# Designing a minibinder for a reverse transcriptase zinc-binding domain-containing protein

A surface that mixes aromatic rings with charged side chains poses a chemical problem: a binder must cover the greasy parts without leaving polar groups unpaired. Here a 66-residue helical minibinder faces such a site on a reverse transcriptase zinc-binding domain-containing protein from Solanaceae.

Target: MISPLKVCIKSLGGEFIKVPWRRLTCNNQGNPKWIFILYLTIHRRLYTMDRLDKWGMHTDQVCALCKQELETHQHLFFSCNIAARIWRKLLQWMCITRNTAGWTEEMDWAISHATGKATQDEVYRMTLAAAVYYVWQERNYRIFQKKERTAEVIIRSIIQEIYCRSSMQPKLAEFIRNFNYYP

Starting binder: MRRRRRSFVEEIKEAFIAVVKDLYEIWPPFARKDGGKDAREAFEEEIKEIGELFKEFIQFVIIYRD

Structure prediction before any mutation:
């Protein structure tokens, strides 16, 4: 039941419809694998347990991260207690004070506040893509690899990757220098 | 220190490979659910759709990146 929102890039004949989220993906300085996973999340095309159930897969629908609620896109990003802890710490690291919620609310906020040309918007988009990617990777790790990482390890990995990628762009590097310390 | 440069193209290929690996890890258990033909056709259709999404993603990122 997920609508294909690919009209913006579907036609080369000038019948493009600019989707409100396009700058979250096409103007994102993150690792392309993060951005592609973000792109799939926007289209609700990740293989969450509710989608796998539609295909007749195993009926254990409980979220592998929190072990308490059913797994959906809305839950994983970022209503889940574990995912929310990761995202809230990243927001704090970026000096952004706000509450977090599910995917619909997070997308609405990102579209309203993080689609501009400002360096802060650029870093937000990178960090959002990384958060989505690492939460999805951890979910797959727990289900298919039987391996776990703590939220703290994941947060440090994301922050380290952002610093590393930003170090090659003086404008980003200077801006991130003003972020909160994360030991 | 152990920083290694990888081209934008290589990183994009990794993104596609990661998604395809996820799909292959989950698919075999249910390929025979309602008579292997229907499940196999659903899998093949999903692979095609992911491929089209990836191609659109590439054009999307290339066209709108600067």
């Amino acid at each position: 039941m997920i609508s294909p929102l690919k009209v913006c890039i579907k036609s080369l004949g000038g019948e493009f419809i600019k989707v409100p989220w396009r700058r979250l993906t096409c103007n994102n300085q993150g690792n392309p694998k993060w951005i592609f996973i973000l792109y799939l999340t926007i289209h609700r095309r990740l293989y969450t347990m509710d989608r796998l159930d539609k295909w007749g897969m195993h009926t254990d629908q409980v979220c592998a991260l929190c072990k308490q609620e059913l797994e959906t896109h809305q839950h994983l990003f970022f209503s889940c207690n574990i995912a929310a802890r990761i995202w809230r710490k990243l927001l704090q690291w970026m000096c952004i004070t706000r509450n977090t919620a599910g995917w619909t609310e997070e997308m609405d906020w990102a579209i309203s506040h993080a689609t501009g040309k400002a360096t802060q918007d650029e870093v937000y988009r990178m960090t959002l893509a990384a958060a989505v990617y690492y939460v999805w990777q951890e979910r797959n790790y727990r289900i298919f690899q039987k391996k776990e990482r703590t939220a703290e390890v994941i947060i440090r990995s994301i922050i380290q990757e952002i610093y590393c990628r930003s170090s090659m762009q003086p404008k980003l590097a200077e801006f991130i220098r003003n972020f909160n310390y994360y030991p | 220190m152990r920083r290694r440069r990888r081209s934008f193209v290589e990183e994009i290929k990794e993104a596609f490979i990661a998604v395809v690996k996820d799909l292959y890890e989950i698919w075999p258990p249910f390929a025979r659910k309602d008579g292997g033909k229907d499940a196999r056709e659903a899998f093949e259709e999903e692979i095609k759709e992911i491929g089209e999404l990836f191609k659109e993603f590439i054009q999307f990122v290339i066209i709108y990146r600067d």

All structures and binding effects here are computed predictions, not experimental findings. Each design is compared with the parent sequence, the best binder up to that point.

## Design 1

Q: Does E25N/E46G/I50N/Y64F weaken binding? Binder E46 forms salt bridges with target R45 and R51 and, like I50, touches target Y47. Binder Y64 meets target C8 and C26.

A: Yes, it is predicted to. No reliable pose emerges, perhaps because the salt bridges go and glycine loosens the helix.

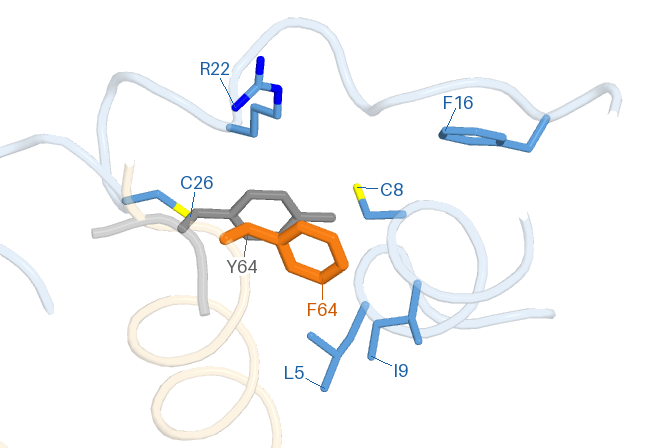
Y64F near target C8 and C26, with the old side chain gray, the new orange and target residues blue. The close-ups each come from a single predicted structure, whose polar contacts are dashed; the text follows the consensus of the predictions, so the two can differ.

## Design 2

Q: Consider I26W/I50F/F60V/Y64E. Binder I26 lies against target Y47, L52 and F144, and binder F60 against target W21 and its neighbors. Is binding raised, lowered or preserved?

A: Lowered, in the model, with placement uncertain. Two larger rings may crowd target Y47.

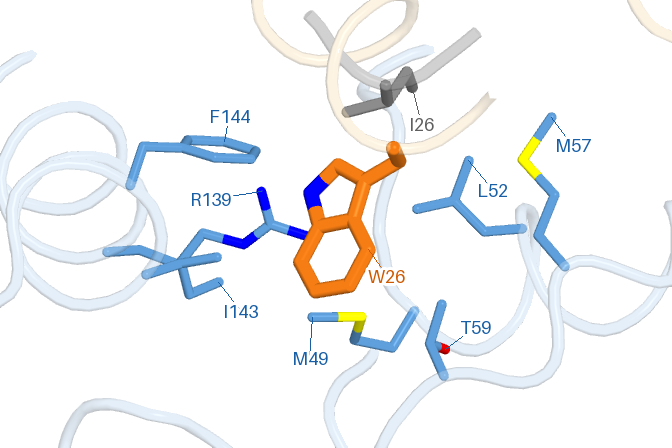
I26W near target M49, L52 and F144.

## Design 3

Q: Is the interaction likely to be reinforced by E49W/F54M/Y64E? Binder E49 pairs with target R45, and binder F54 rests on target F36.

A: No, it is predicted to be undermined. The pose is unresolved, but losing a charge pair and an aromatic contact could be responsible.

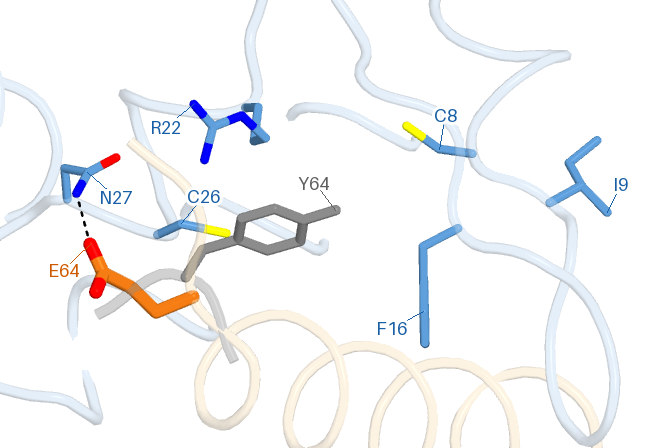
Y64E near target C8, R22 and C26.

## Design 4

Q: Binder F16 grazes target F36, while binder K33 has no lasting contact. Is F16V/K33F a help, a hindrance or neither?

A: A predicted hindrance. Neither new residue holds a contact, and the binder shifts, losing some packing on target P32, F36 and L40. Binder F16 may help position the first helix.

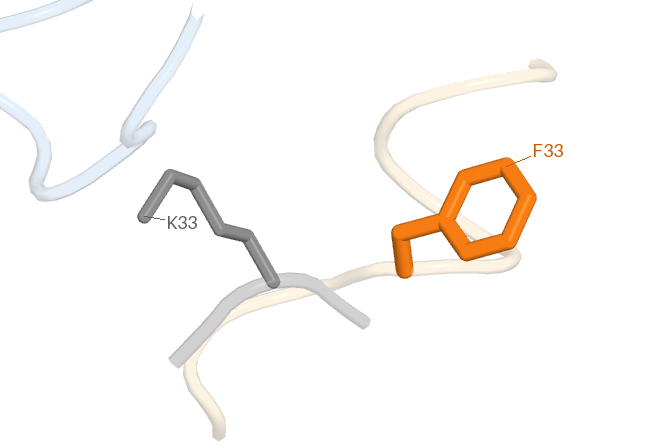
K33F, with the old binder overlaid on the new pose and no target residue close enough to draw.

## Design 5

Q: Binder V19 touches target F36 and L40, and binder D22 hydrogen-bonds to target W136 and N140. Is V19E/D22N/Y64E a gain, a loss or neutral?

A: A predicted gain, and it becomes the parent sequence. In a shifted pose, E19 hydrogen-bonds to target Y47 and W136, N22 bonds to the same tyrosine, and E64 still touches target C26. The new polar network plausibly helps, though no substitution is isolated.

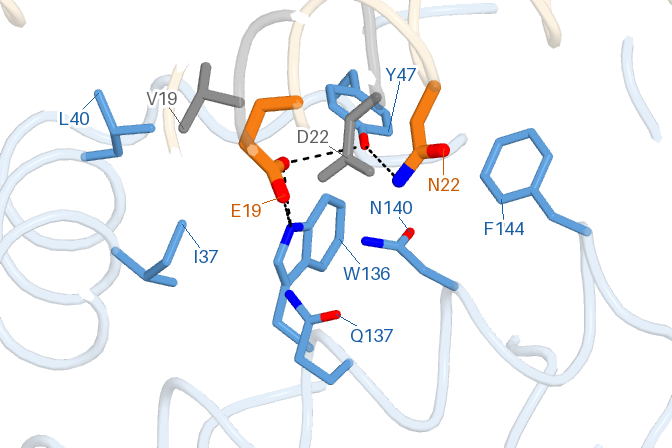
V19E/D22N near target Y47, W136 and F144.

## Design 6

Q: Does L53D/F60G strengthen or weaken the complex? Binder L53 nestles among target Y39, L40, H43 and R45, and binder F60 covers target V7, C8 and C26.

A: It weakens the modelled complex greatly, leaving no dependable pose. Burying aspartate and placing glycine in a helix are both likely costs.

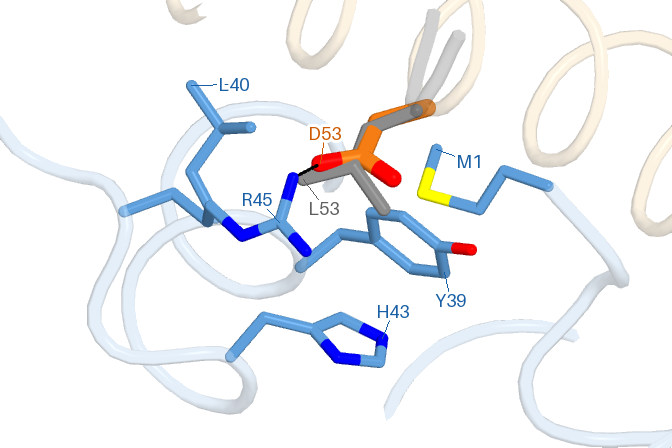
L53D near target Y39, L40, H43 and R45.

## Design 7

Q: Does I12W/L23A/F30V/A39Q weaken binding? Binder I12 contacts target P32 and F36, and binder L23 contacts target Y47 and W55. The other two make little contact.

A: Yes, the prediction is far worse, with no trustworthy pose. Tryptophan may be too bulky at 12 and alanine too small at 23.

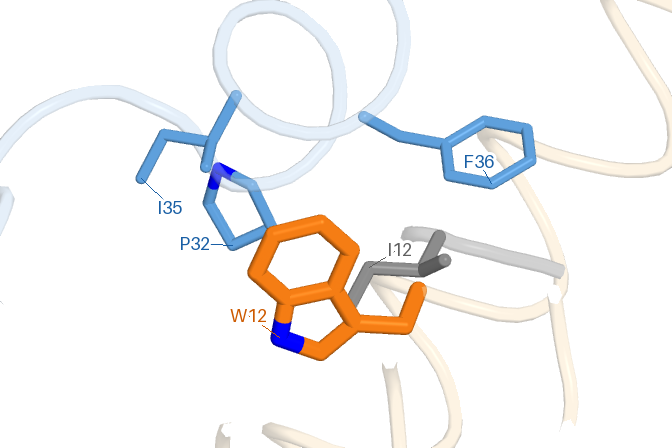
I12W near target P32, I35 and F36.

## Design 8

Q: Consider E11N/E19A/L23V/E49K. Binder E11 skims target P32, E19 bonds to target Y47 and W136, and E49 pairs with target R45. Is binding raised, lowered or preserved?

A: Predicted binding falls sharply. The pose moves, A19 only brushes target F36, and K49 scarcely reaches target R45. Lost hydrogen bonds and a reversed charge probably contribute.

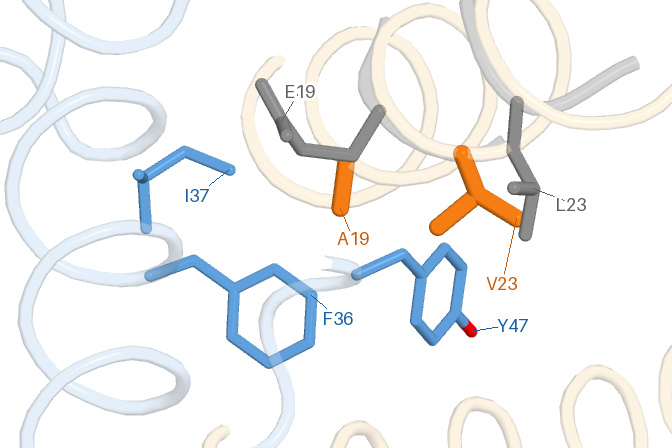
E19A/L23V near target F36, I37 and Y47, with the old binder overlaid on the new pose.

## Design 9

Q: Binder I12 and F54 both lean on target F36. Is the interaction likely to be reinforced by I12F/F54K?

A: No, it is expected to be undermined. F12 keeps isoleucine's partners, but K54 hardly meets target F36, and binder E19 and N22 lose their bonds to target Y47. Altered packing may pull that network out of alignment.

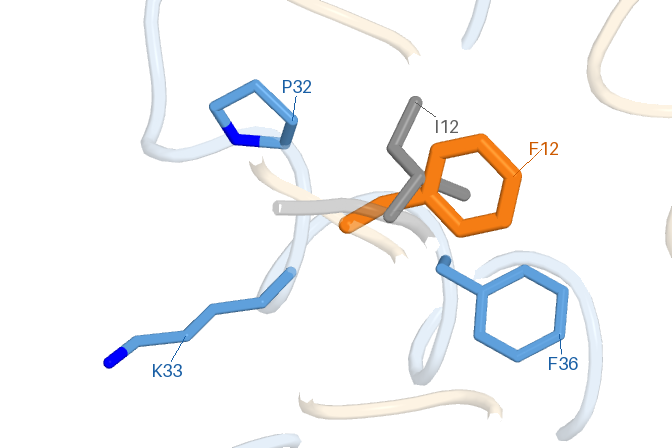
I12F near target P32, K33 and F36.

## Design 10

Q: What is the verdict on E11L/F54Y: help, hindrance or neither? Binder E11 lightly touches target N31, P32 and K33, and binder F54 sits on target F36.

A: A predicted help, and both substitutions carry forward. L11 packs against target P32 and K33, Y54 retains target F36, and binder E14 gains a salt bridge to target K33. Leucine may suit this patch's hydrocarbon surface, although tyrosine could also contribute.

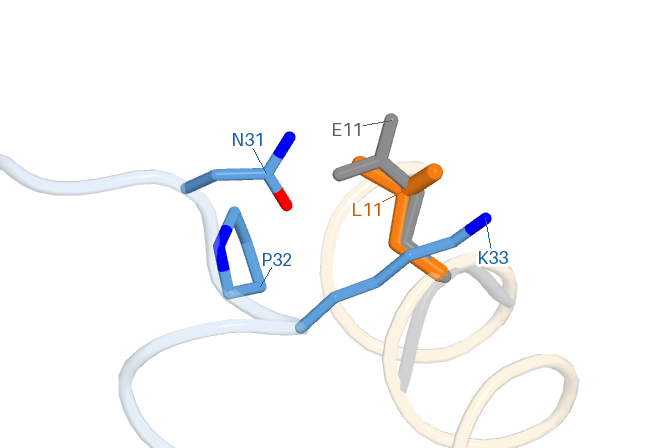
E11L near target N31, P32 and K33.

## Design 11

Q: Is A15V/E25I/F60Q a gain, a loss or neutral? Binder A15 meets target K33 and F36, E25 meets target F144, and F60 meets target L5 and Y39.

A: Neutral in the model, so the parent sequence stays. V15 adds target I37, I25 keeps target F144, and Q60 keeps target L5. Polar contacts lost by binder E14 and N22 may offset the added packing.

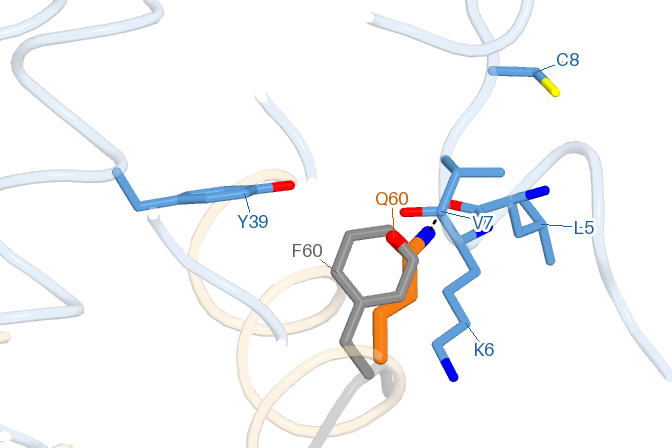
F60Q near target L5 and Y39.

## Design 12

Q: Does E19W/E46W strengthen or weaken the complex? Binder E19 bonds to target Y47 and W136, and binder E46 pairs with target R45 and R51.

A: It severely weakens the predicted complex. Both tryptophans find packing in a shifted pose, and W46 bonds to the backbone of target R45. That apparently cannot replace the glutamates' hydrogen bonds and salt bridges.

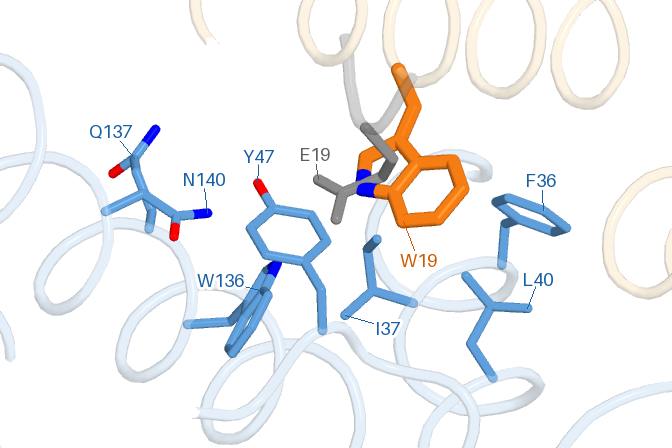
E19W near target F36, Y47 and W136.

## Design 13

Q: Does I12F/A15I/I63K weaken binding? Binder I12 and A15 share target F36, while binder I63 has no stable partner.

A: Yes, by a large computed margin, and no pose is convincing. Enlarging two neighboring side chains may overfill the space beside target F36.

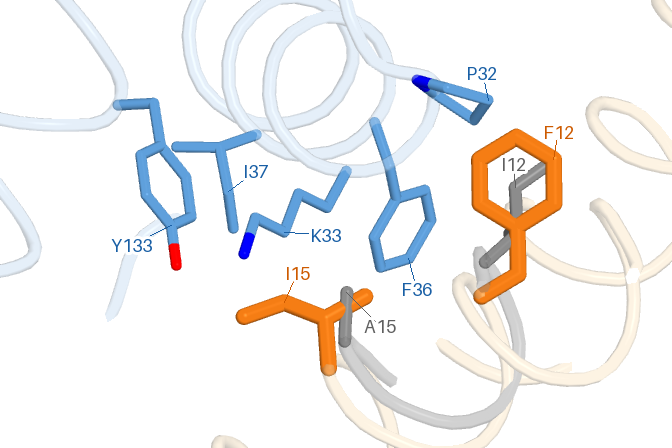
I12F/A15I near target P32, K33, F36 and I37.

## Design 14

Q: Consider R2S/F8Q/A15V/I47V. Binder F8 touches target P32, A15 touches target K33 and F36, and the other two lack persistent contacts. Is binding raised, lowered or preserved?

A: Raised, in the model, giving a new parent sequence. Q8 keeps target P32, V15 adds target I37, and a shift brings binder P28 onto target G56 and M57. A15V also appears in neutral design 11, so the contacts do not single out a cause.

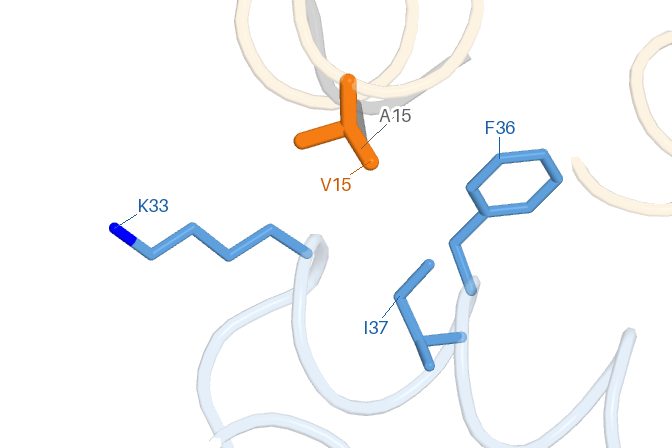
A15V near target K33, F36 and I37.

## Design 15

Q: Is the interaction likely to be reinforced by P28H/E49T/E56W/R65Q? Binder P28 contacts target G56 and M57, E49 pairs with target R45, E56 meets target K6, and R65 makes only glancing contacts.

A: No, predicted binding is left about as is, and the parent sequence stays. H28 disengages, while W56 and Q65 only graze the target. T49 hydrogen-bonds to target R45, perhaps standing in for the salt bridge.

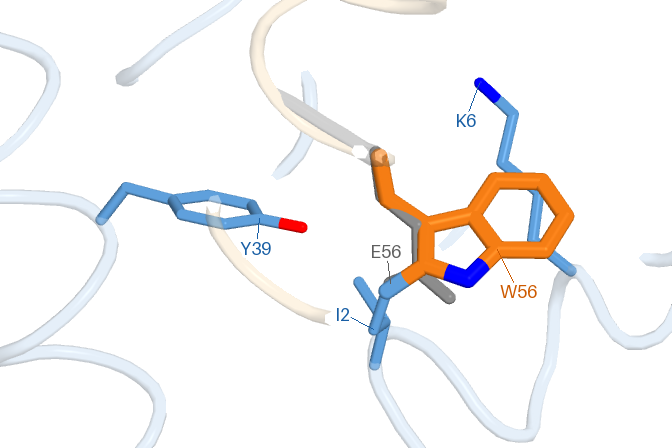
E56W near target I2, K6 and Y39.

## Design 16

Q: Is E19Y/N22Q/P28R a help, a hindrance or neither? Binder E19 bonds to target Y47, W136 and N140, N22 bonds to target Y47, and P28 touches target G56 and M57.

A: Neither, really, by prediction, and it is not adopted. Q22 keeps packing but loses the hydrogen bond, and R28 disengages. Y19 bonds to the target backbone at R45 and Y47, suggesting that a ring fits here if it finds polar partners.

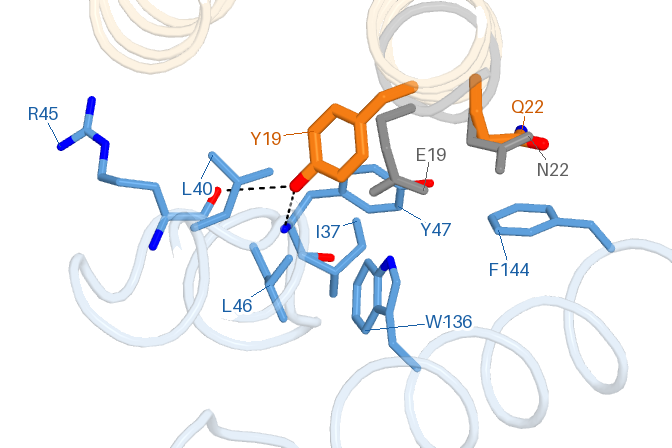
E19Y/N22Q near target R45, Y47, W136 and F144.

## What this target wants

The best binder is design 14, predicted to bind far better than the start, with a confidently modelled interface. It carries R2S/F8Q/E11L/A15V/V19E/D22N/I47V/F54Y/Y64E.

Final binder: MSRRRRSQVELIKEVFIAEVKNLYEIWPPFARKDGGKDAREAFEEEVKEIGELYKEFIQFVIIERD

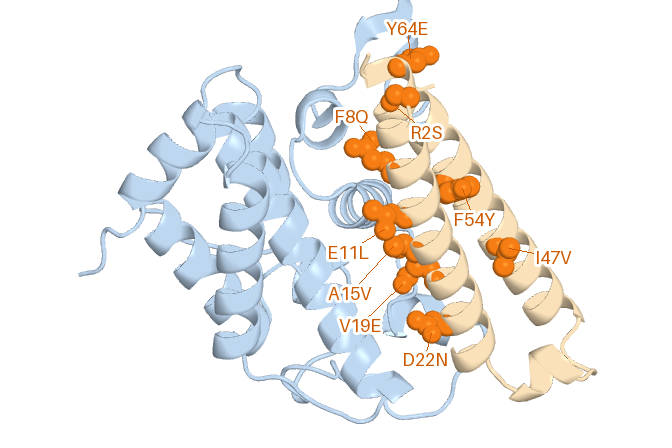
The final complex, with the target pale blue, the binder pale orange and changed side chains as orange spheres.

Because substitutions come in groups, preferences at single positions are inferences. The predictions favor a polar center: glutamate at binder 19 and asparagine at 22, bonding around target Y47, with tyrosine and glutamine a comparable pair. They favor glutamate at binder 46 for target R45 and R51, and glutamate or threonine at binder 49.

Around this center they favor fitted hydrophobic packing. Binder I12, V15 and aromatic residues at 16, 54 and 57 surround target F36. Binder L23, I26 and L53 cover target Y47, F144 and Y39 respectively. Binder positions 25, 28, 56 and 65 appear tolerant.

The predictions argue against aromatic bulk at binder 12, shrinking 23, charge at 53 or 54, and removing the glutamates at 19, 46 or 49 without comparable polar contacts to replace them.